Client: Which surface of the target does this small binder cover? The target is the addiction module toxin RelE from Bacteroidota.

Target sequence: MLKLNVSKTEYFEKLVKKLTKKYRNIENDIDSFLAEIENIEDLGISLGSNLYKARIKNTDNNKGKSGGYRLISYLQLKDNELTMIYIYSKSQLENISENELDNIIVETYNRQR

Starting binder: DEEVIPPYPPEVRERIRKRLEGVEEAFSQIPENSAGEDQRAYAERVKRYLAANPEDPEKALEVVERLYRNVYRLKIVEKILEMLR

Predicted complex (target, then binder):
């Protein structure tokens, strides 16, 4: 059973705040996802560089589309630390390109103050 | 360093050399944690690939460019974490 200390970047918290305007239960949805983590596979697909992309259920979205949130997280397994880097609503294409990942990381760095 | 790079055309050899120098510079800014260890192991495999494949300079450059991109990305992620203390 994997026990992780969870941190959030300042930019991640701003993204959540923006999404809360449209999806009021996003914080509960994130908390539910984190409570269900038992192993590395629960963090979703590896993106390389110890980054992972997970799907988080969006309980405010009843359309039945493949909606939901995507969480980008960074795992330092030996330190039992998980850092939430970025979150977005799945209204975009499913795949994330290497350029999009690089842009997300650089944007997070530039916005983290 | 020069012993790792096969006798590719000079322009390709120089680009590979610069990228590998950049990788080492980036590693100096990455803590010795599990993510850093994984990337260092990957870098060693790339160097072995180059030595074993002297006939394909275009592929060699592609592989080295990918390594550089991954290590640079990890460096930036680690800088983000330093801001969290």
């Amino acid at each position: 059973m994997l026990k992780l200390n969870v941190s959030k970047t300042e930019y991640f918290e701003k993204l959540v705040k923006k999404l809360t305007k449209k999806y009021r239960n996003i914080e509960n949805d994130i908390d539910s996802f984190l409570a269900e983590i038992e192993n590395i596979e629960d963090l979703g697909i590896s993106l390389g560089s110890n980054l992972y992309k997970a799907r988080i259920k969006n309980t405010d979205n009843n359309k039945g589309k493949s909606g939901g949130y995507r969480l980008i997280s960074y795992l330092q397994l030996k330190d039992n630390e998980l850092t939430m880097i970025y979150i977005y609503s799945k209204s975009q294409l499913e795949n994330i390109s290497e350029n999009e990942l690089d842009n997300i990381i650089v944007e997070t760095y530039n916005r983290q103050r | 360093d020069e012993e790792v790079i096969p006798p590719y055309p000079p322009e390709v050899r120089e680009r590979i050399r610069k990228r590998l120098e950049g990788v080492e510079e980036a590693f100096s800014q990455i803590p010795e944690n599990s993510a850093g260890e994984d990337q260092r192991a990957y870098a060693e495999r790339v160097k072995r690939y180059l030595a074993a494949n002297p006939e394909d300079p275009e592929k060699a450059l592609e592989v080295v460019e990918r390594l550089y991109r991954n290590v640079y990305r990890l460096k930036i992620v680690e800088k983000i974490l330093e801001m969290l203390r």

Consultant: It covers a patch of strands and loops around the target's Ser49 and Tyr74, together with the neighboring helix from Glu98 to Tyr109. The binder's third helix lies along this surface, while its second helix reaches toward the target's Asn50 and Lys78. Every structure and outcome here is a computed prediction about the interface, with nothing measured. Each variant is compared with the baseline, the best design so far.

Client: What does N33D+K79M do to the binder?

Consultant: It ranks lower. The binder's loop residue Asn33 only grazes the target's Tyr74, Gln76 and Asp79, while its Lys79, in the third helix, rests against the target's Tyr109. The variant has no reliable docking position, and neither change can be blamed individually.

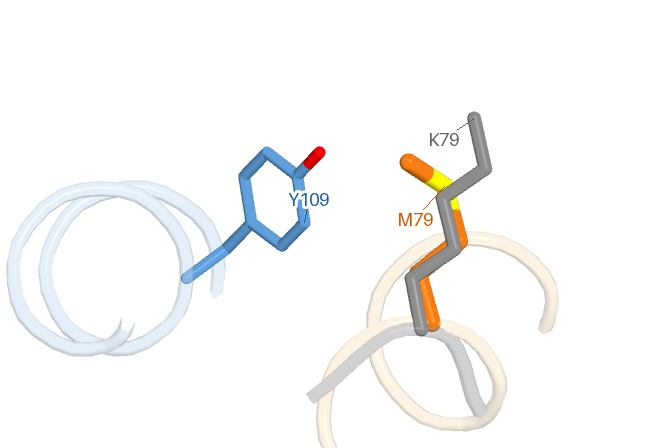
K79M is shown by the target's Tyr109, with the old side chain gray, the new one orange and target residues blue. The close-ups each come from a single predicted structure, whose polar contacts are dashed; the text follows the consensus of the predictions, so the two can differ.

Client: How does S34T fare?

Consultant: On this baseline it is predicted to be very damaging. Ser34, in the binder's second helix, leans on the target's Lys78. Threonine adds just a methyl group, yet the binder's placement becomes uncertain. The contacts don't explain so large an effect.

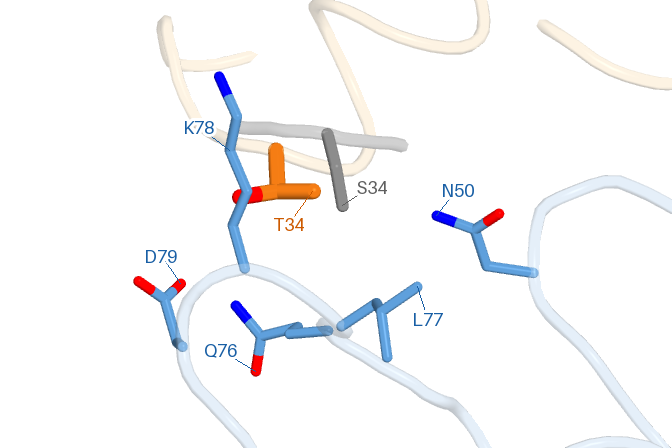
S34T is shown with the target's Asn50, Gln76, Leu77, Lys78 and Asp79.

Client: And D38T, further along that helix?

Consultant: Predicted binding is reduced. The binder's Asp38 brushes the target's Asn50, whereas threonine makes no lasting contact. A new contact between the binder's Leu81 and the target's Gln76 doesn't compensate. Aspartate may be the better partner for the asparagine's amide.

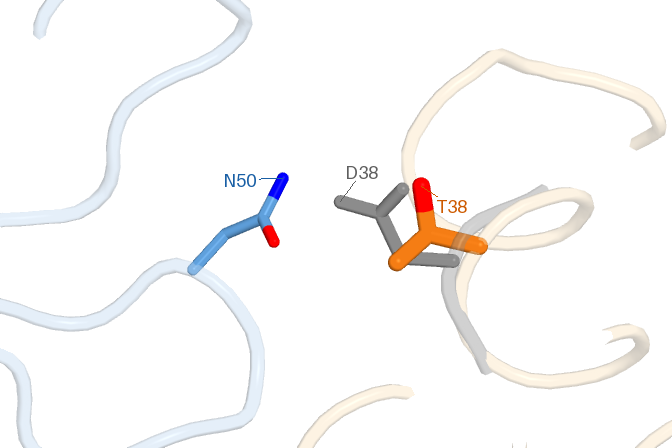
D38T is shown beside the target's Asn50.

Client: What about E78Q, in the third helix?

Consultant: The modelled interaction gets weaker. The binder's Glu78 lies against the target's Tyr74 and hydrogen-bonds to it, and glutamine keeps only the bond. The binder's Arg73 gains a backbone bond to the target's Glu98, but the binder's Ala35 loses its contacts and its Glu37 loses a salt bridge to the target's Lys78. The charge may help keep both helices seated.

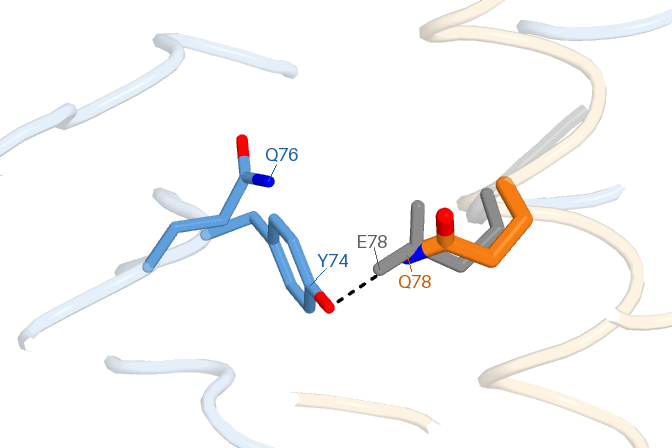
E78Q is shown with the target's Tyr74 and Gln76.

Client: What happens with A35D?

Consultant: It ranks far lower. Ala35, in the binder's second helix, fits against the target's Asn50 and Tyr74, and with aspartate no dependable arrangement emerges. A larger, charged group probably sits badly in that snug spot.

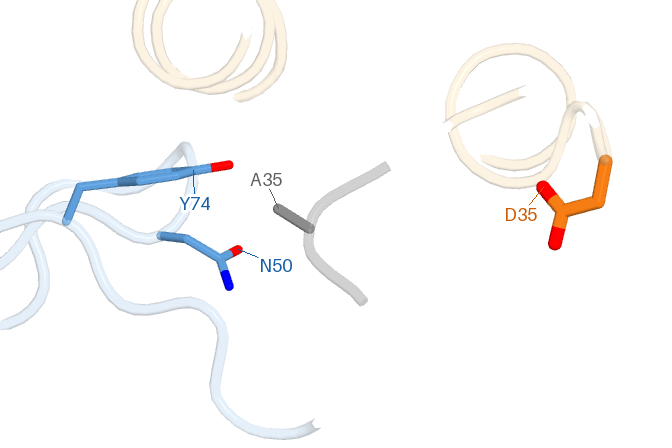
A35D, laid onto the baseline's pose, is shown with the target's Asn50 and Tyr74.

Client: And I76D?

Consultant: That is predicted to be very harmful. The binder's Ile76, in the third helix, nestles against the target's Ile105 and Tyr109. Aspartate leaves the docking unresolved, plausibly because it replaces a hydrophobic contact with a charge that is costly to bury.

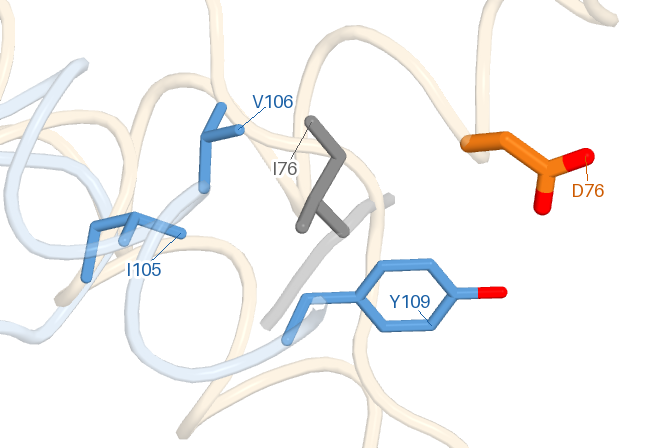
I76D, laid onto the baseline's pose, is shown with the target's Ile105, Val106 and Tyr109.

Client: How does N33Y compare?

Consultant: It ranks lower. The binder's Asn33 has only glancing contact near the target's Gln76, but with tyrosine the complex cannot be placed reliably. The contacts offer no clear reason.

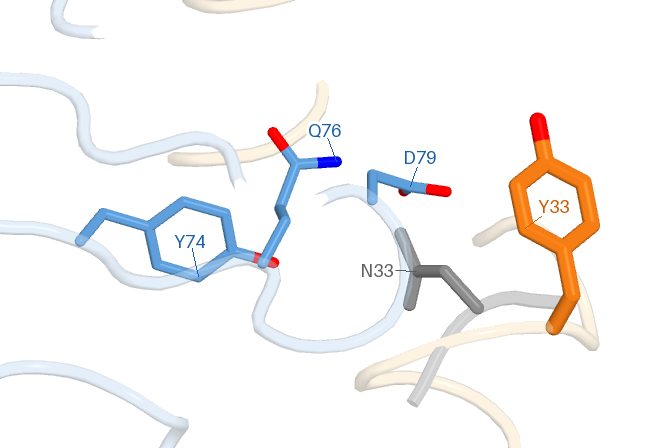
N33Y is shown with the target's Tyr74, Gln76 and Asp79.

Client: What is the prediction for R73W?

Consultant: Predicted binding is sharply reduced. Arg73, in the binder's third helix, lies along the target's Ser49, Leu51, Leu101 and Ile105 and forms salt bridges with Glu98 and Asp102. Tryptophan yields no trustworthy complex. This site seems to need both a long, flexible stem and a positive tip, and a rigid neutral ring offers neither.

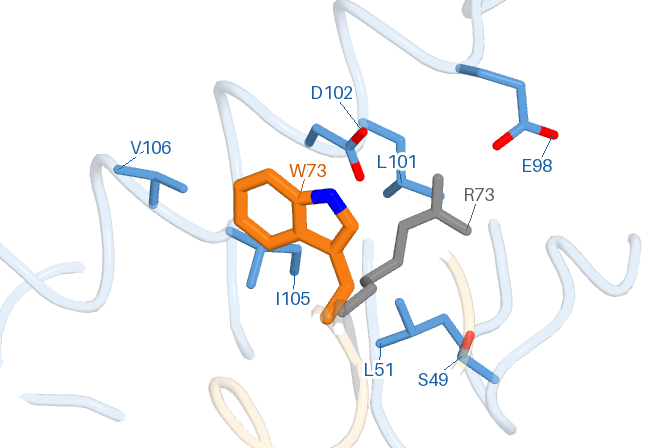
R73W, laid onto the baseline's pose, is shown with the target's Ser49, Leu51, Glu98, Leu101, Asp102 and Ile105.

Client: And S34E?

Consultant: The modelled interaction gets weaker. Like serine, the binder's Glu34 touches the target's Lys78, and it adds a hydrogen bond to that residue's backbone. However, the binder's Ala35 loses contact with the target's Tyr74. The longer side chain may gain its bond at its neighbor's expense.

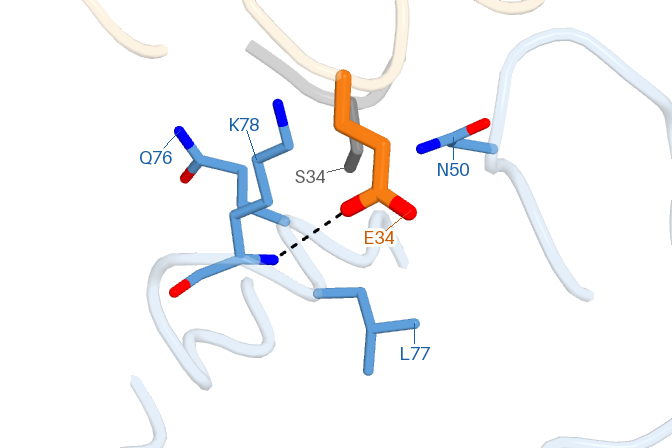
S34E is shown with the target's Asn50, Gln76, Leu77 and Lys78.

Client: What does K79R+L84Q do?

Consultant: It ranks higher and becomes the baseline. The binder's Arg79 rests on the target's Tyr109, as lysine does. At the end of the third helix, Leu84 touches only the target's Thr9. Glutamine keeps that contact, hydrogen-bonds to the backbone of the target's Lys8 and Glu10, and both touches and bonds to Gln112. The binder's Ile80 also reaches that Gln112. An amide seems suited to this polar edge, though this variant alone cannot separate the changes.

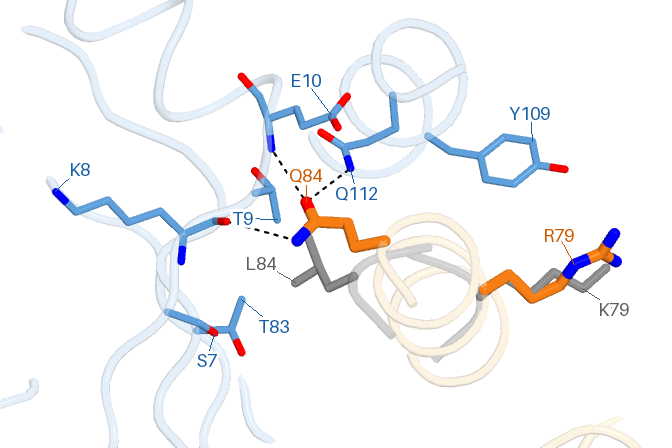
K79R+L84Q is shown with the target's Lys8, Thr9, Glu10, Tyr109 and Gln112.

Client: What about R69I+L81F, both in the third helix?

Consultant: The pair is predicted to be severely damaging. The binder's Arg69 touches the target's Glu98, hydrogen-bonds to Asn99 and forms a salt bridge with Asp102, while the binder's Leu81 sits against the target's Tyr74. The variant finds no settled position. Lost charge, added bulk or both could be responsible.

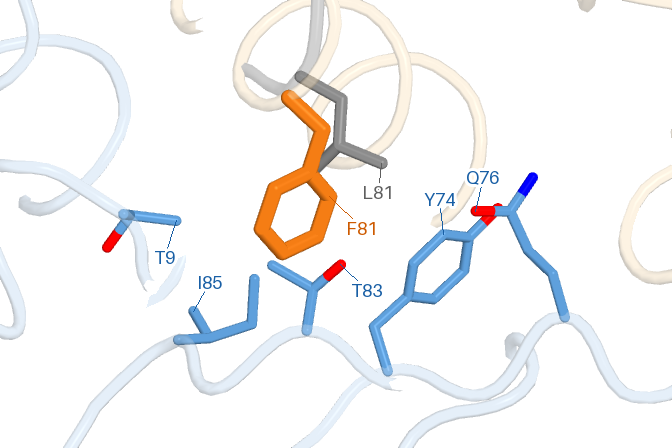
L81F, laid onto the baseline's pose, is shown with the target's Thr9, Tyr74, Gln76, Thr83 and Ile85.

Client: How does L74V fare?

Consultant: Predicted binding is improved, so it is carried forward. In the third helix, the binder's Leu74 touches the target's Tyr74, whereas valine touches Ser49. The binder's Asn70 gains a hydrogen bond to that serine, its Arg73 bonds to the backbone of the target's Glu98, and its Ser34 meets the target's Gln76. The binder's Arg73 and Val77 do lose the target's Leu51. Perhaps the shorter side chain lets the helix settle differently.

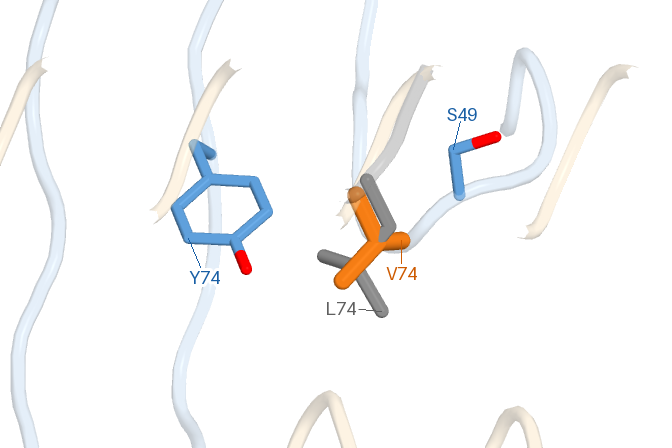
L74V is shown with the target's Ser49 and Tyr74.

Client: And L81S?

Consultant: The modelled interaction gets much weaker. The binder's Leu81 now sits against the target's Tyr74 and Thr83, which serine hardly reaches. The binder's Ile80 loses the target's Gln112 and its Gln84 loses the bond to the target's Lys8, among other shifts. A new salt bridge from the binder's Arg66 to the target's Glu98 is not enough. Leucine's hydrophobic bulk probably steadies this end of the helix.

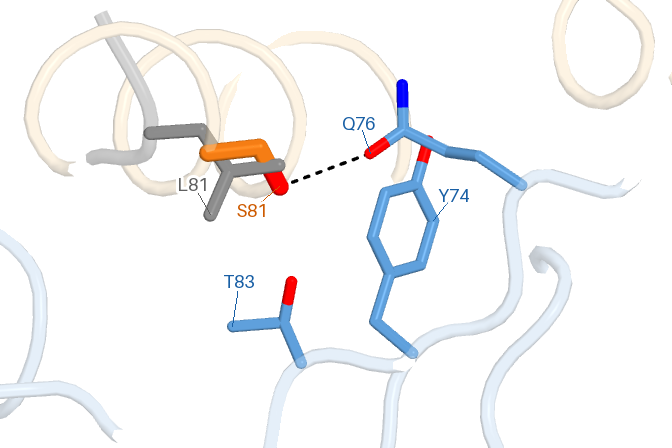
L81S is shown with the target's Tyr74, Gln76 and Thr83.

Client: What about R85K, at the binder's tail?

Consultant: It is predicted to be harmless, with no gain, so the baseline stays. Neither side chain engages the target consistently. The binder's Ser34 loses a backbone bond to the target's Leu77 and its Ala35 loses the target's Tyr74, without evident cost.

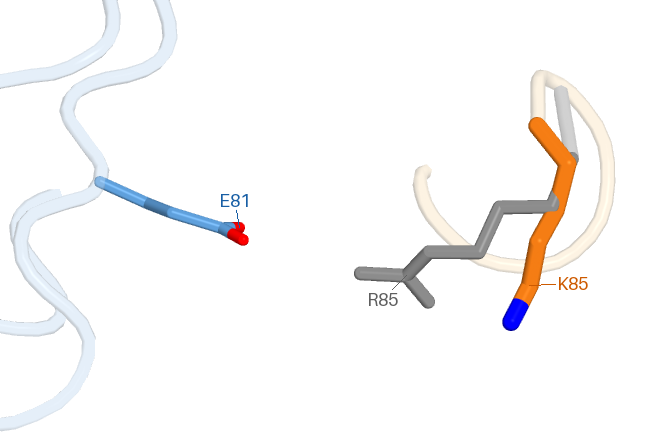
R85K is shown with the target's Glu81.

Client: What happens with A35I+R69A?

Consultant: It ranks much lower. The binder's Ala35 touches the target's Tyr74, while isoleucine meets Gln76 instead. The binder's Ala69 loses arginine's hold on the target's Glu98, Asn99 and Asp102. The binder's Ser34 also loses contacts, and its Glu37 loses the salt bridge to the target's Lys78. Both helices are affected, so the blame cannot be divided.

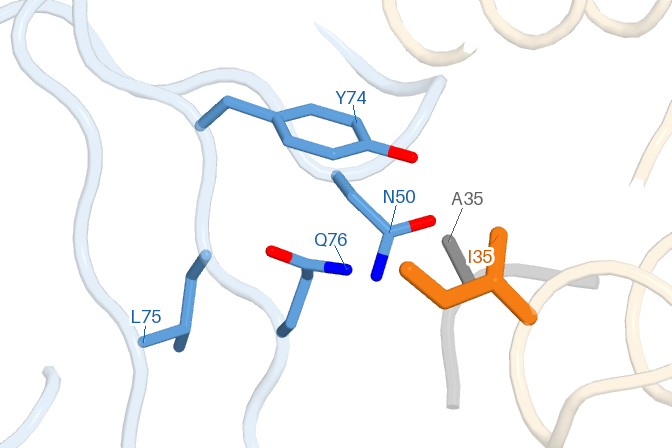
A35I is shown with the target's Asn50, Tyr74, Leu75 and Gln76.

Client: And E78Q+I80D?

Consultant: Predicted binding is greatly reduced. The binder's Glu78 hydrogen-bonds to the target's Tyr74 and Gln76, and its Ile80 lies against the target's Thr108, Tyr109 and Gln112. No credible docking remains. E78Q alone ranks lower on the starting design, and a charge in isoleucine's place plausibly adds to the harm.

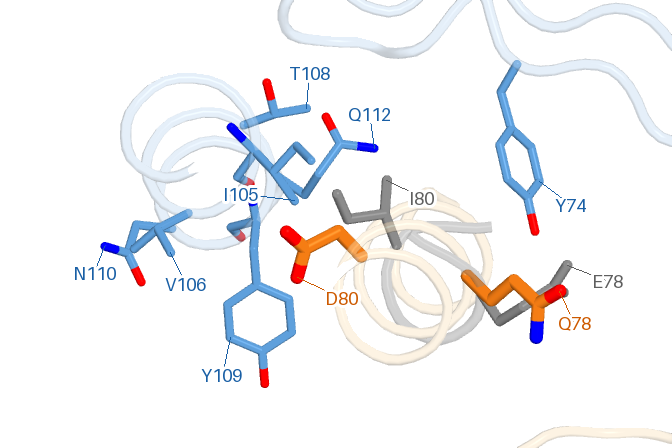
E78Q+I80D, laid onto the baseline's pose, is shown with the target's Tyr74, Thr108, Tyr109 and Gln112.

Client: How does L81T do?

Consultant: It is predicted to be harmful, though less so than serine. The binder's Thr81 keeps leucine's contact with the target's Tyr74 but loses Thr83. The order of leucine, threonine, then serine suggests that nonpolar reach matters here.

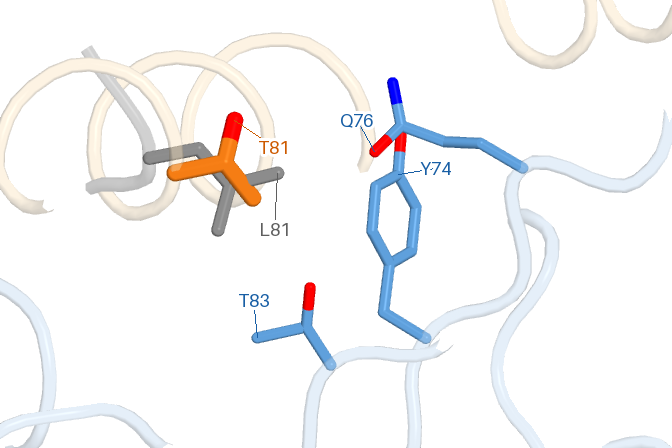
L81T is shown with the target's Tyr74, Gln76 and Thr83.

Client: What about R79K?

Consultant: Predicted binding is essentially unchanged, and the baseline keeps Arg79. Either side chain rests against the target's Tyr109. Because this undoes one half of K79R+L84Q, it points to the binder's Gln84 as the source of that gain.

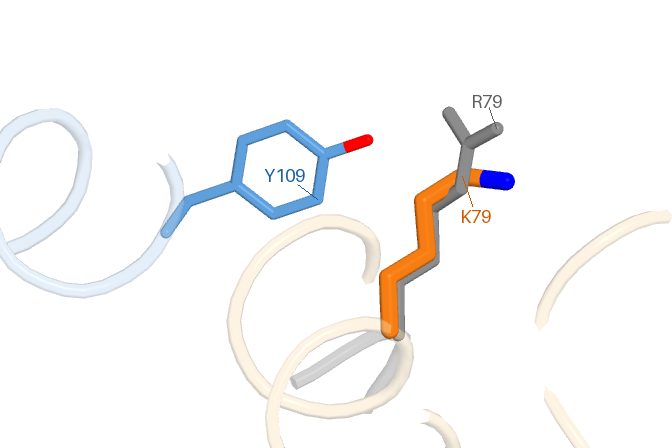
R79K is shown beside the target's Tyr109.

Client: And S34T on the present baseline?

Consultant: Here it is predicted to be advantageous, and it is kept. The binder's Ser34 touches the target's Gln76 and Lys78 and bonds to the backbone of Leu77 and Lys78. Threonine touches the target's Gln76 and Leu77, keeps the Lys78 bond, adds one to Asp79, and bonds to Gln76 through its own backbone. The binder's Asn33 and Ala35 also engage that Gln76. The same change ranks far lower on the starting design, so the intervening changes may position this helix to accommodate the methyl group.

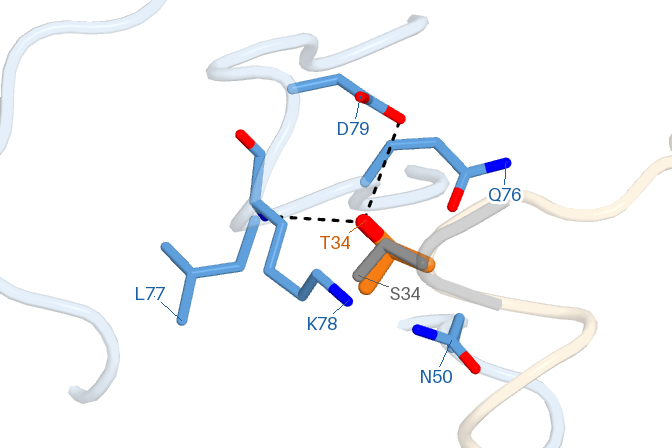
S34T is shown with the target's Asn50, Gln76, Leu77, Lys78 and Asp79.

Client: Which design is best overall?

Consultant: This one, carrying S34T+L74V+K79R+L84Q. It ranks far higher than the start, and its interface is predicted with confidence.

Final binder: DEEVIPPYPPEVRERIRKRLEGVEEAFSQIPENTAGEDQRAYAERVKRYLAANPEDPEKALEVVERLYRNVYRVKIVERILEMQR

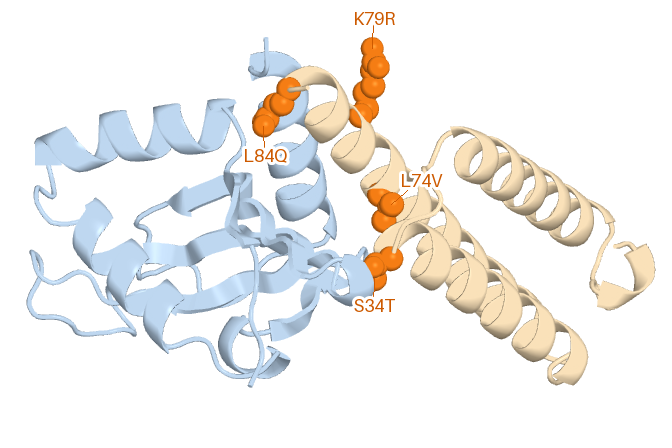
The final complex is shown with the target pale blue, the binder pale orange and the side chains that differ from the start as orange spheres.

Client: So what does this target want from a binder?

Consultant: The predictions favor a helix with positive charge at one end of its contact, a hydrophobic middle and a polar finish. The binder's Arg73 pairs with the target's acidic Glu98 and Asp102. Its Arg69 serves the same patch, although it is only ever replaced alongside another change. The binder's Ile76, Val77, Ile80 and Leu81 cover the target's Tyr74, Ile105 and Tyr109. Among them, the binder does best with compact valine at 74 and glutamate at 78, while glutamine at 84 bonds to exposed target backbone.

On the binder's second helix, the predictions favor small Ala35, acidic Glu37 and Asp38, and Thr34, the last only with the other retained changes. Lysine and arginine serve equally at binder positions 79 and 85. The changes to avoid are aspartate at 35 or 76 and probably 80, tyrosine at 33, glutamate at 34, tryptophan at 73, and small polar side chains at 81.